# An antibody Fv against an archaeal ACB domain

Our target was an archaeal protein containing an ACB, or acyl-CoA-binding, domain.

Target sequence: MTLRTKFKLAQRRVWKLPGKPSDKELLELYALFKQATVGDSPTRPTKTGLRERWKWKFWKRLQGISSNEAMTRYCDKVDALMSASA

The site was mostly helical, with two loop segments, and mixed aromatic and aliphatic side chains with many charged ones.

The starting Fv: VH: QVQLQQPGADLVRPGVSVKLSCKASGYTSPNSYINWVKQRPGQGLEWIGMIYLGSDDTRLSQKFKDKATLTVDKSSSTAYMQLSSPTSEDSAVYYCARSGFMGYGFDYWGQGTLVTVSA VL: DIVLTQSPASLTVSLGQRATISCRASKSIDGFIFNSLEWYQQKPGQPPKLLIYRTSNLESGIPARFSGSGSRTDFTLTINPVEADDVATYYCQQEDDYRSTFGGGTKLEIK

Structure prediction before any mutation:
Amino acid sequence: MTLRTKFKLAQRRVWKLPGKPSDKELLELYALFKQATVGDSPTRPTKTGLRERWKWKFWKRLQGISSNEAMTRYCDKVDALMSASA
Amino acid sequence: QVQLQQPGADLVRPGVSVKLSCKASGYTSPNSYINWVKQRPGQGLEWIGMIYLGSDDTRLSQKFKDKATLTVDKSSSTAYMQLSSPTSEDSAVYYCARSGFMGYGFDYWGQGTLVTVSA
Amino acid sequence: DIVLTQSPASLTVSLGQRATISCRASKSIDGFIFNSLEWYQQKPGQPPKLLIYRTSNLESGIPARFSGSGSRTDFTLTINPVEADDVATYYCQQEDDYRSTFGGGTKLEIK
């Protein structure tokens, strides 16, 4: 199974996480998703909402990480969250 | 355990603003939103807006932007909703409900405050 | 704003049978973490109670006979088997970073 196929599968499985991930875990998943699909964040936040600024803050931390590395980390995090609830 | 405490009823004169309270207690993360939901007798649920307990980050539905004002007292973990210029159409039960910062649905609800706008 | 259209508006089923409630969104709910669909149960005189979050995740303490499914614009709450305690009105709800909306509700009755 290719990394891209694993990544698409993980995106669907994250909707079925058996527990409630923490806010930090959700922001990390968001950030990895954005890094994997878009690349580096804008250098400054583009929105003023509190949720959007925290989403940007977590995404910005991943600046420079390749799409493949972000996909790998995303898949590993989803696997870990699925296992922790089992 | 998280609890949201609301007064059971409030009798309101037309045109006189009323301020409804929702006190959060128990083991609660400060990273929570308090949502306000209106329900007229025999009718469905209407989302009014939400406010973050840790700050004044506020969102209102378009329908309620000129009717409702949301505030928070962080020291007492109490959210408030003020209804301006009440009319009979504002007579309803008003719920407050908690959601997490990143959303998990509204997992805790107050018992609701029945607002009756006198004729 | 997303409009959620529930069908049917009311539903009557026999004890032990399957009930299926539909929620259709006017725009796709395909946001990842921050655009979600929820289901609630409300009994007369009580606040709503969360049943299902993020389309298909069962809330703690909710019986497994409740399940949710769907994607994009078409979502379903299934109750199987229906029990007497399930007489209530059911609402779907959409959330995103800025707003939420509720469906119009579906009243479930037992014959």
């Amino acid at each position: 199974m290719t990394l891209r196929t694993k990544f698409k599968l993980a995106q669907r499985r994250v909707w079925k996480l058996p527990g409630k991930p923490s806010d930090k875990e959700l922001l990390e998943l968001y950030a990895l998703f954005k890094q994997a699909t878009v690349g580096d964040s804008p250098t400054r936040p583009t929105k003023t909402g509190l949720r959007e600024r925290w989403k940007w803050k977590f995404w910005k931390r991943l600046q420079g990480i390749s799409s493949n590395e972000a996909m790998t980390r995303y898949c590993d995090k989803v696997d870990a969250l699925m296992s922790a609830s089992a | 355990q998280v609890q949201l405490q609301q007064p059971g009823a409030d009798l309101v004169r037309p045109g006189v603003s009323v301020k409804l309270s929702c006190k959060a207690s128990g083991y609660t993360s400060p990273n929570s939103y308090i949502n306000w939901v209106k329900q007229r007798p025999g009718q469905g649920l209407e989302w009014i807006g939400m406010i973050y307990l840790g700050s004044d980050d506020t969102r209102l539905s378009q329908k309620f932007k000129d009717k409702a004002t949301l505030t928070v007292d962080k020291s007492s973990s109490t959210a408030y909703m003020q209804l301006s210029s009440p009319t009979s159409e504002d007579s309803a039960v008003y719920y407050c409900a908690r959601s997490g910062f990143m959303g998990y649905g509204f997992d805790y609800w107050g018992q609701g405050t029945l607002v009756t706008v006198s004729a | 704003d997303i409009v959620l259209t529930q069908s049917p508006a009311s539903l009557t089923v026999s004890l032990g049978q399957r009930a299926t409630i539909s929620c259709r969104a006017s725009k796709s709910i395909d946001g990842f973490i921050f655009n979600s669909l929820e289901w609630y149960q409300q009994k007369p005189g009580q606040p709503p109670k969360l049943l299902i979050y993020r389309t298909s995740n069962l809330e703690s303490g909710i019986p497994a006979r409740f399940s949710g499914s769907g994607s994009r614009t078409d979502f379903t709450l299934t109750i199987n088997p229906v029990e007497a305690d399930d007489v209530a009105t059911y609402y779907c709800q959409q959330e995103d970073d800025y707003r939420s909306t509720f469906g119009g509700g579906t009243k479930l009755e037992i014959k």

I'll prefix the binder's heavy and light chain residues with H: and L:, and leave target residues bare. Numbering runs sequentially along each chain, with no antibody scheme. The structures, and the binding changes judged from each variant's interface, were all computed rather than measured. Each mutant was built on the best design up to that point, which I'll call the parent sequence.

## CDR-L1 and CDR-H3

We began with serine in place of L:Phe32, and the binder was predicted to bind less readily. The phenylalanine, in CDR-L1, had rested against Val14 and Leu29, whereas serine only grazed Trp15. Neighbouring L:Ile33 also let go of Tyr30. New heavy-chain contacts did not compensate, which suggested that this hydrophobic patch needed more than a small polar side chain.

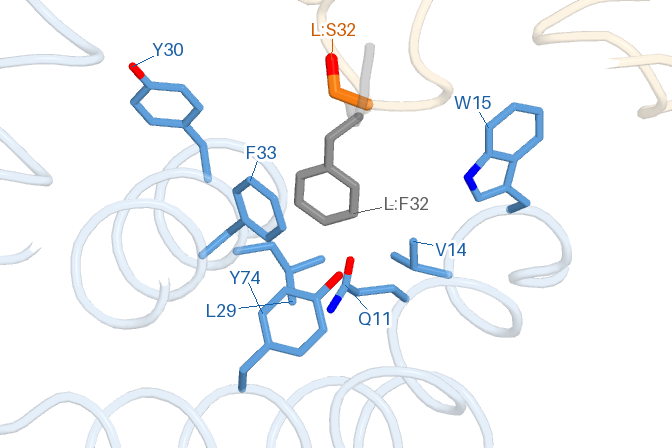
Serine in place of L:Phe32 near Val14, Trp15 and Leu29, with the old side chain gray, the new one orange and target residues blue. The close-ups each come from a single predicted structure, whose polar contacts are dashed; the text goes by what most predictions agree on, which may be fewer bonds.

With tyrosine in place of H:Ser99, aspartate in place of H:Phe101 and valine in place of L:Arg54, the modelled interface became much weaker. H:Phe101, in CDR-H3, had lain against Leu50, Arg51 and Trp54, and L:Arg54 against Trp15, while H:Ser99 only brushed Arg51. The mutant had no reliable placement on the target. Putting a charge against leucine and tryptophan may have been costly, but the three substitutions were not separated.

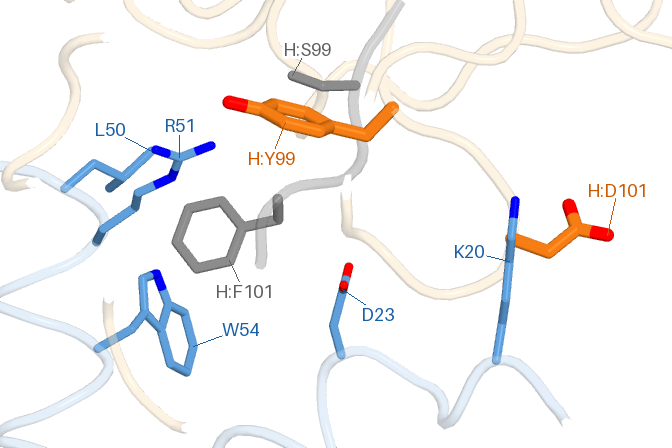
Aspartate at H:101 and tyrosine at H:99, laid onto the parent's pose near Leu50, Arg51 and Trp54.

Arginine in place of H:Asp107 was predicted to make the binder less potent than the parent sequence. This CDR-H3 aspartate had sat just within reach of Lys20. Arginine pressed against that lysine, bringing two positive charges together, and repulsion was the likely penalty. Farther away, L:Phe32 lost its hold on Val14 and Leu29.

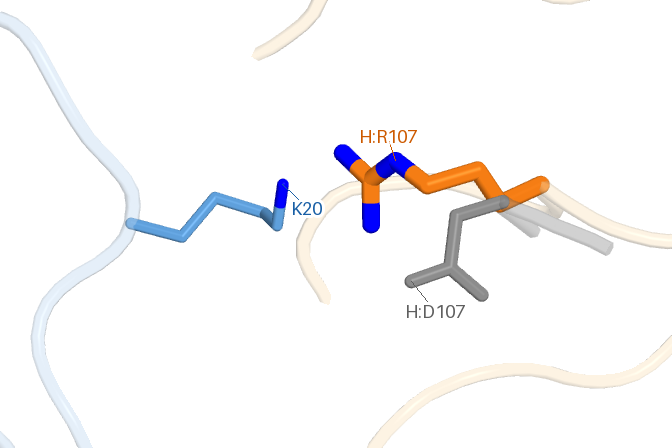
Arginine in place of H:Asp107, beside Lys20.

Next came threonine in place of H:Tyr104, arginine in place of L:Phe32 and aspartate in place of L:Ser56, together predicted to reduce affinity sharply. H:Tyr104 had covered Lys20, Pro21 and Leu26 and hydrogen-bonded to the Pro21 backbone; L:Ser56 had merely skirted Trp15 and Lys16. No dependable pose emerged. Removing two interface rings at once was a plausible cause.

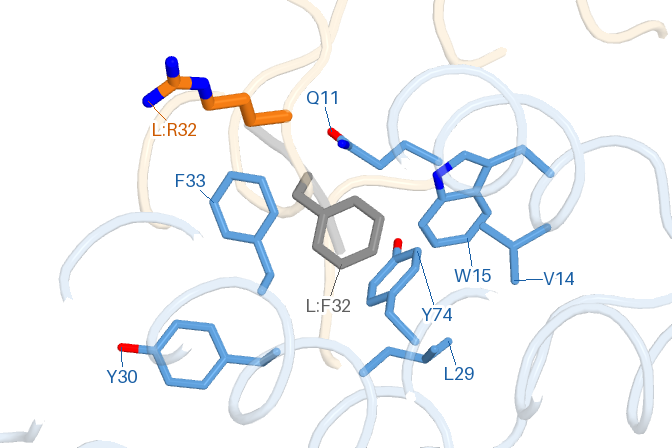
Arginine in place of L:Phe32, with Val14, Trp15 and Leu29.

## The loops around Arg51 and Glu52

Now take tryptophan in place of each of H:Tyr33, H:Phe101 and L:Ser36, with arginine in place of L:Asp97. Think of that set as a large predicted downgrade. H:Tyr33 and H:Phe101 had both leaned on Arg51, while L:Ser36 had no stable contact. L:Asp97, in CDR-L3, had formed a salt bridge with Lys55, despite lying near Glu52. With the pose uncertain, we could only suspect crowding and the reversed charge.

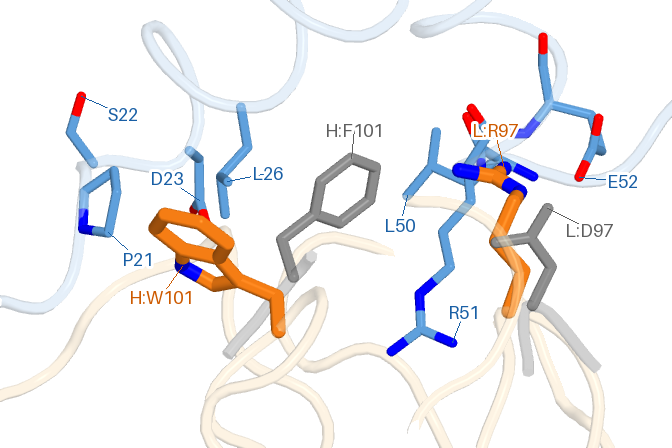
Tryptophan at H:101 and arginine at L:97, laid onto the parent's pose near Leu50, Arg51 and Glu52.

Against the parent sequence, a mutant with arginine in place of H:Tyr33, lysine in place of H:Gly103, phenylalanine in place of L:Tyr53 and glutamine in place of L:Asp97 was predicted to bind far worse. It could not be placed with confidence. Its two new positive charges went into positions bordering Arg51, which may have repelled them. Glutamine also could not keep the Lys55 salt bridge, and framework position L:53 lost the hydroxyl that probably made its bond to the Gly19 backbone.

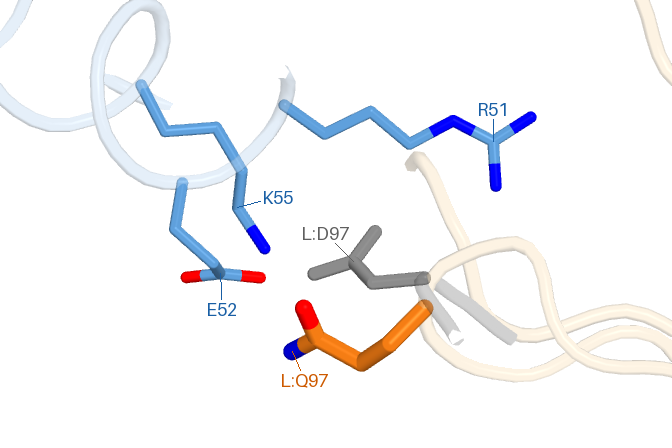
Glutamine in place of L:Asp97, laid onto the parent's pose beside Arg51, Glu52 and Lys55.

Given tryptophan in place of H:Asp57, asparagine in place of H:Ser99, leucine in place of H:Tyr104 and aspartate in place of L:Phe34, the binder was expected to bind much less readily. H:Asp57, in CDR-H2, had touched Leu50, and L:Phe34 had lain against Tyr30 and Lys55. Leucine could not supply a side-chain hydrogen bond to Pro21, but without a trustworthy pose no one substitution could be blamed.

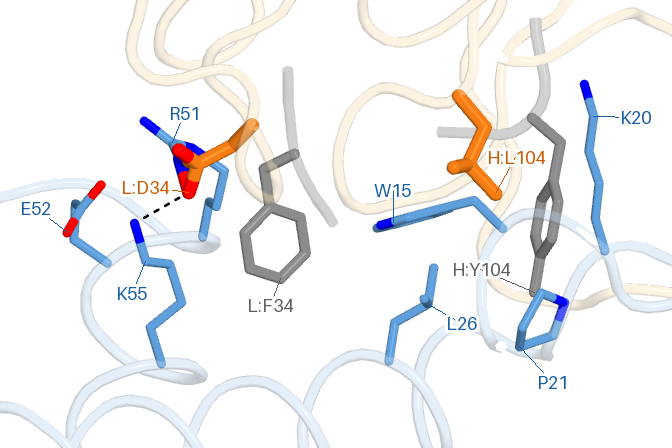
Leucine at H:104 and aspartate at L:34, with Lys20, Pro21, Leu26 and Lys55.

Under serine in place of H:Asn31, asparagine in place of H:Asp57 and phenylalanine in place of L:Tyr98, the computed interface weakened greatly. The original residues had grazed Asp23, touched Leu50 and rested on Glu52, respectively. These were conservative substitutions, yet no settled pose remained, and the contacts did not explain why.

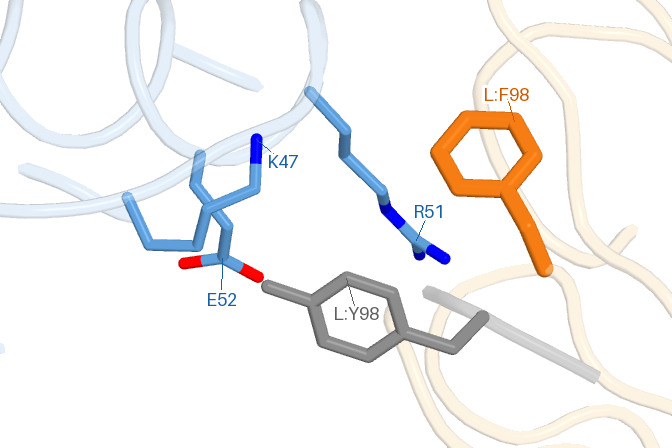
Phenylalanine in place of L:Tyr98, near Lys47, Arg51 and Glu52.

## CDR-H3 and its neighbours

Tryptophan in place of H:Gly103 was predicted to render the binder more potent. Glycine had hardly reached Arg51, whereas the indole lay against Lys20. A lysine's long hydrocarbon stem suits a flat ring, and that added surface probably helped. H:Met102 picked up Lys55 as L:Phe34 released it, and H:Tyr104 left Leu26. This mutant became the parent sequence.

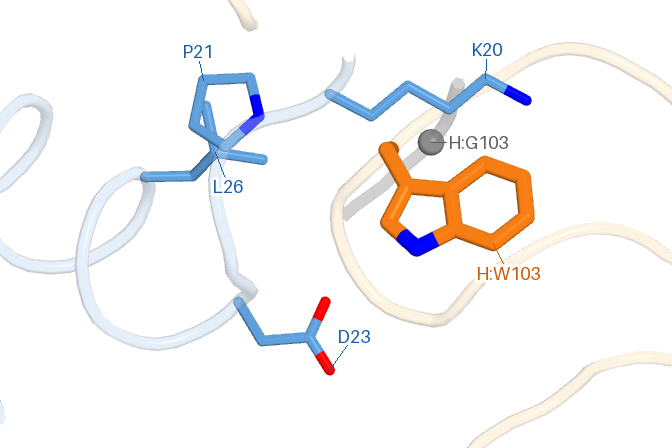
Tryptophan in place of H:Gly103, with Lys20, Pro21, Asp23 and Leu26.

Leucine in place of H:Met50, tyrosine in place of both L:Gly31 and L:Phe34, and serine in place of L:Asp97 were together computed to be affinity-reducing. Position L:31 lost a backbone hydrogen bond to Trp15, and H:50 its marginal contact with Arg51. L:Tyr34 kept Tyr30 but exchanged Phe33 for Lys55. Serine gave up the aspartate's Arg51 contacts and Lys55 salt bridge. Those losses apparently outweighed a new salt bridge from L:Glu95 to Arg51.

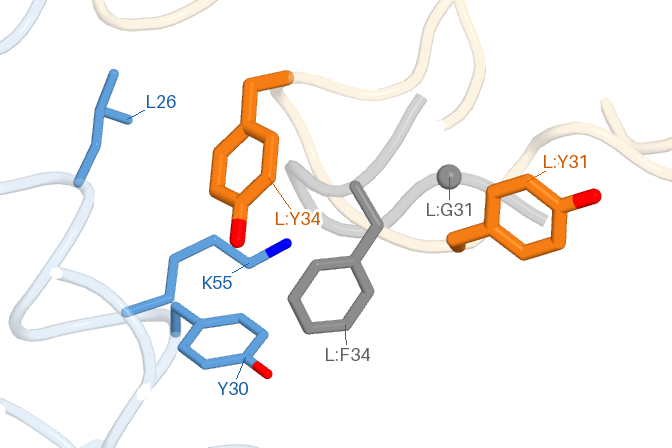
Tyrosines at L:31 and L:34, with the old binder laid onto the new pose near Leu26, Tyr30 and Lys55.

Then consider glutamate in place of H:Asp57, leucine in place of H:Phe101 and serine in place of L:Phe34, which amounted to a predicted upgrade. Glutamate, one carbon longer, kept Leu50, reached Gly49 and hydrogen-bonded to the Leu50 backbone. Leucine preserved the packing against Leu50 and Trp54 and the backbone bond to Arg51, though it shed the ring's packing on Asp23 and Arg51. Serine withdrew from Phe33 and only skimmed Tyr30 and Lys55. Meanwhile H:Met102 and H:Tyr104 closed on Arg51, so the smaller side chains may have let their neighbours settle. All three were carried forward, with the credit undivided.

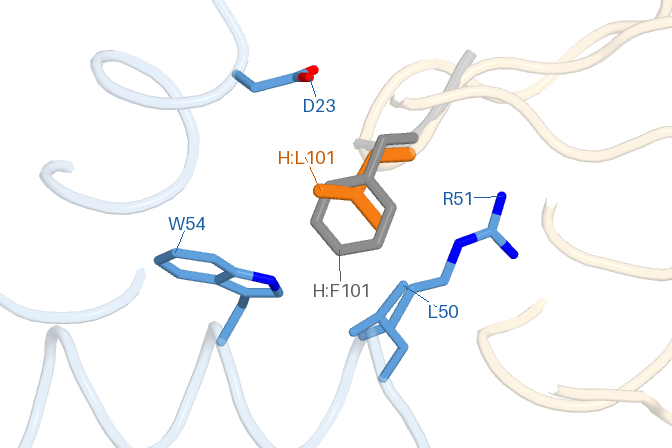
Leucine in place of H:Phe101, among Asp23, Leu50, Arg51 and Trp54.

## CDR-L3 and the surrounding loops

Versus this new parent sequence, alanine in place of H:Leu101, tyrosine in place of L:Asp96, serine in place of L:Asp97 and valine in place of L:Tyr98 gave far worse predicted binding. The mutant found no convincing pose. Alanine was presumably too short to cover Leu50 and Trp54. CDR-L3 also lost two negative charges near Arg51, including the partner of Lys55, along with the tyrosine that hydrogen-bonded to Lys47 and Glu52.

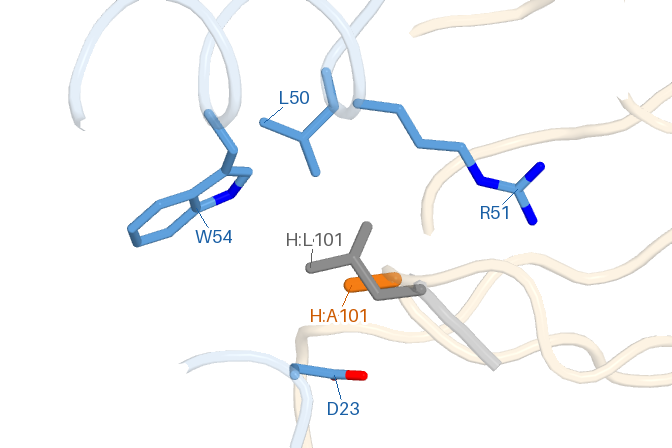
Alanine in place of H:Leu101, near Leu50, Arg51 and Trp54.

Carrying arginine in place of H:Glu57, glycine in place of L:Asn57 and leucine in place of L:Asp97, the binder was predicted to engage far less readily. Those residues had bonded to the Leu50 backbone, the Trp15 backbone and Lys55, respectively. The pose was again unresolved, but trading two acids for a base and a hydrocarbon seemed ill suited to so positive a surface.

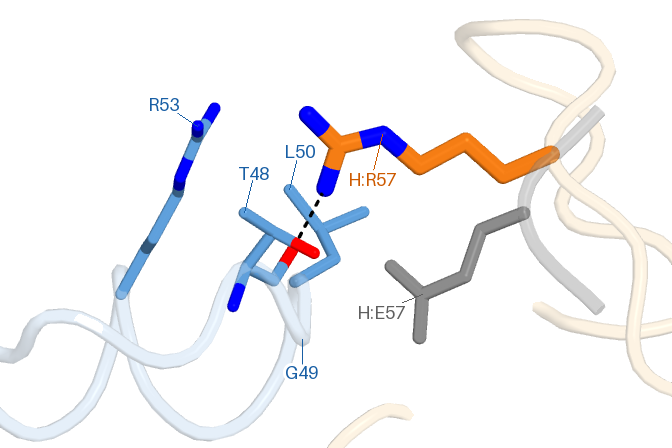
Arginine in place of H:Glu57, near Gly49, Leu50 and Arg53.

With aspartate in place of H:Asn31, histidine in place of L:Phe32, leucine in place of L:Ile33 and aspartate in place of L:Tyr98, the modelled interface became stronger. The pose shifted. Histidine left Val14, Leu26 and Leu29 for Gln11, Phe33 and Tyr74, where its polar ring could both pack and hydrogen-bond to Tyr74. Leucine kept Tyr30 and exchanged Leu26 and Lys55 for Trp15 and Leu29. L:Asp98 gave up the tyrosine's bonds to Lys47 and Glu52, but formed a salt bridge with Arg51 and hydrogen bonds to the Leu50 and Arg51 backbone. H:Asp31, like the asparagine, only grazed Asp23.

Elsewhere, H:Glu57 paired with Arg53 and H:Ser99 hydrogen-bonded to Arg51. Better charge matching probably contributed, though no substitution was tested alone. All four entered the parent sequence.

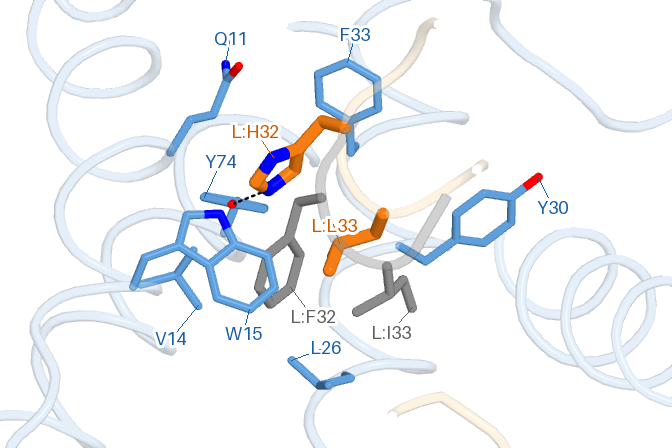
Histidine at L:32 and leucine at L:33, with Gln11, Trp15, Tyr30, Phe33 and Tyr74.

Leucine in place of H:Met102, threonine in place of L:His32 and glutamine in place of both L:Glu95 and L:Asp97 left the binder much less potent, by prediction. Leucine retained Leu26, Leu27 and the backbone bond to Asp23, but lost the packing on Asp23 and Lys55. Threonine made none of the histidine's contacts. L:Gln95 offered Arg51 a hydrogen bond instead of a salt bridge, and L:Gln97 dropped away from Lys47, Gly49 and Glu52. The cost was probably shared among these losses.

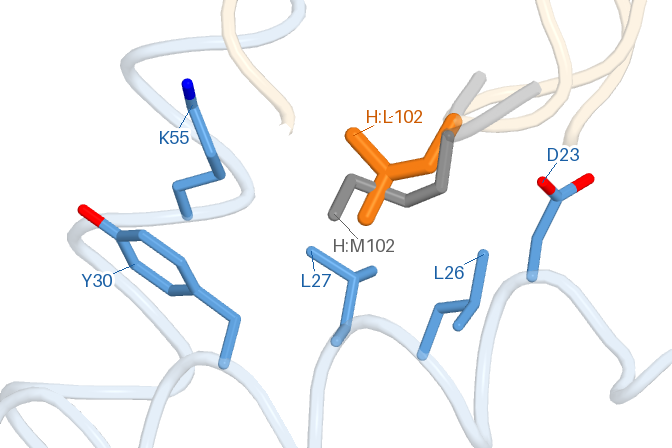
Leucine in place of H:Met102, near Asp23, Leu26, Leu27 and Lys55.

Glutamine in place of H:Ser99 was computed to be strongly affinity-reducing. Serine had hydrogen-bonded to Arg51, which the longer glutamine scarcely touched. Arg51 also lost its salt bridge with L:Glu95 and its packing against H:Tyr33. I would infer that there was little spare room here, consistent with the earlier mutants carrying tyrosine or asparagine at this position.

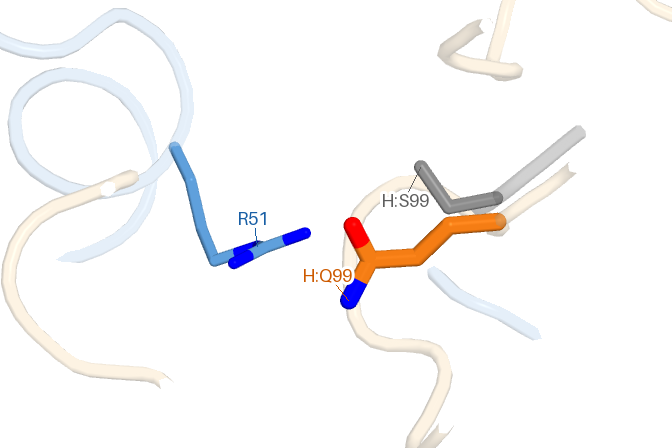
Glutamine in place of H:Ser99, beside Arg51.

## What this target wants

The best design carried H:Asp31, H:Glu57, H:Leu101, H:Trp103, L:His32, L:Leu33, L:Ser34 and L:Asp98. It was predicted to bind far better than the start, with a confidently modelled interface.

Its sequence: VH: QVQLQQPGADLVRPGVSVKLSCKASGYTSPDSYINWVKQRPGQGLEWIGMIYLGSDETRLSQKFKDKATLTVDKSSSTAYMQLSSPTSEDSAVYYCARSGLMWYGFDYWGQGTLVTVSA VL: DIVLTQSPASLTVSLGQRATISCRASKSIDGHLSNSLEWYQQKPGQPPKLLIYRTSNLESGIPARFSGSGSRTDFTLTINPVEADDVATYYCQQEDDDRSTFGGGTKLEIK

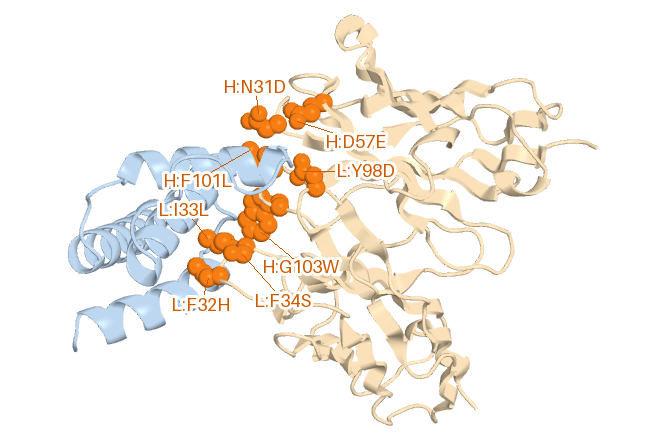
The final complex, with the target pale blue, the binder pale orange and side chains differing from the start as orange spheres.

The predictions favored surrounding Arg51 with a small serine at H:99, tyrosines at H:33 and H:104, and acids at L:95 and L:98. Further acids suited the nearby bases, with H:Glu57 meeting Arg53, L:Asp96 meeting Lys47 and L:Glu59 meeting Lys20. Every mutant that replaced L:Asp97 fared worse, although each had other substitutions too.

They also favored hydrophobic cover: leucine at H:101 against Trp54, methionine at H:102 against Leu26 and Leu27, tryptophan at H:103 across Trp15, Lys20 and Pro21, and leucine at L:33 against Leu29 and Tyr30. Position L:32 did best with a ring, ultimately a histidine bonding to Tyr74.

The clearest things to avoid, each seen in a single substitution, were a longer side chain at H:99, a small polar one at L:32, and a positive charge at H:107 facing Lys20.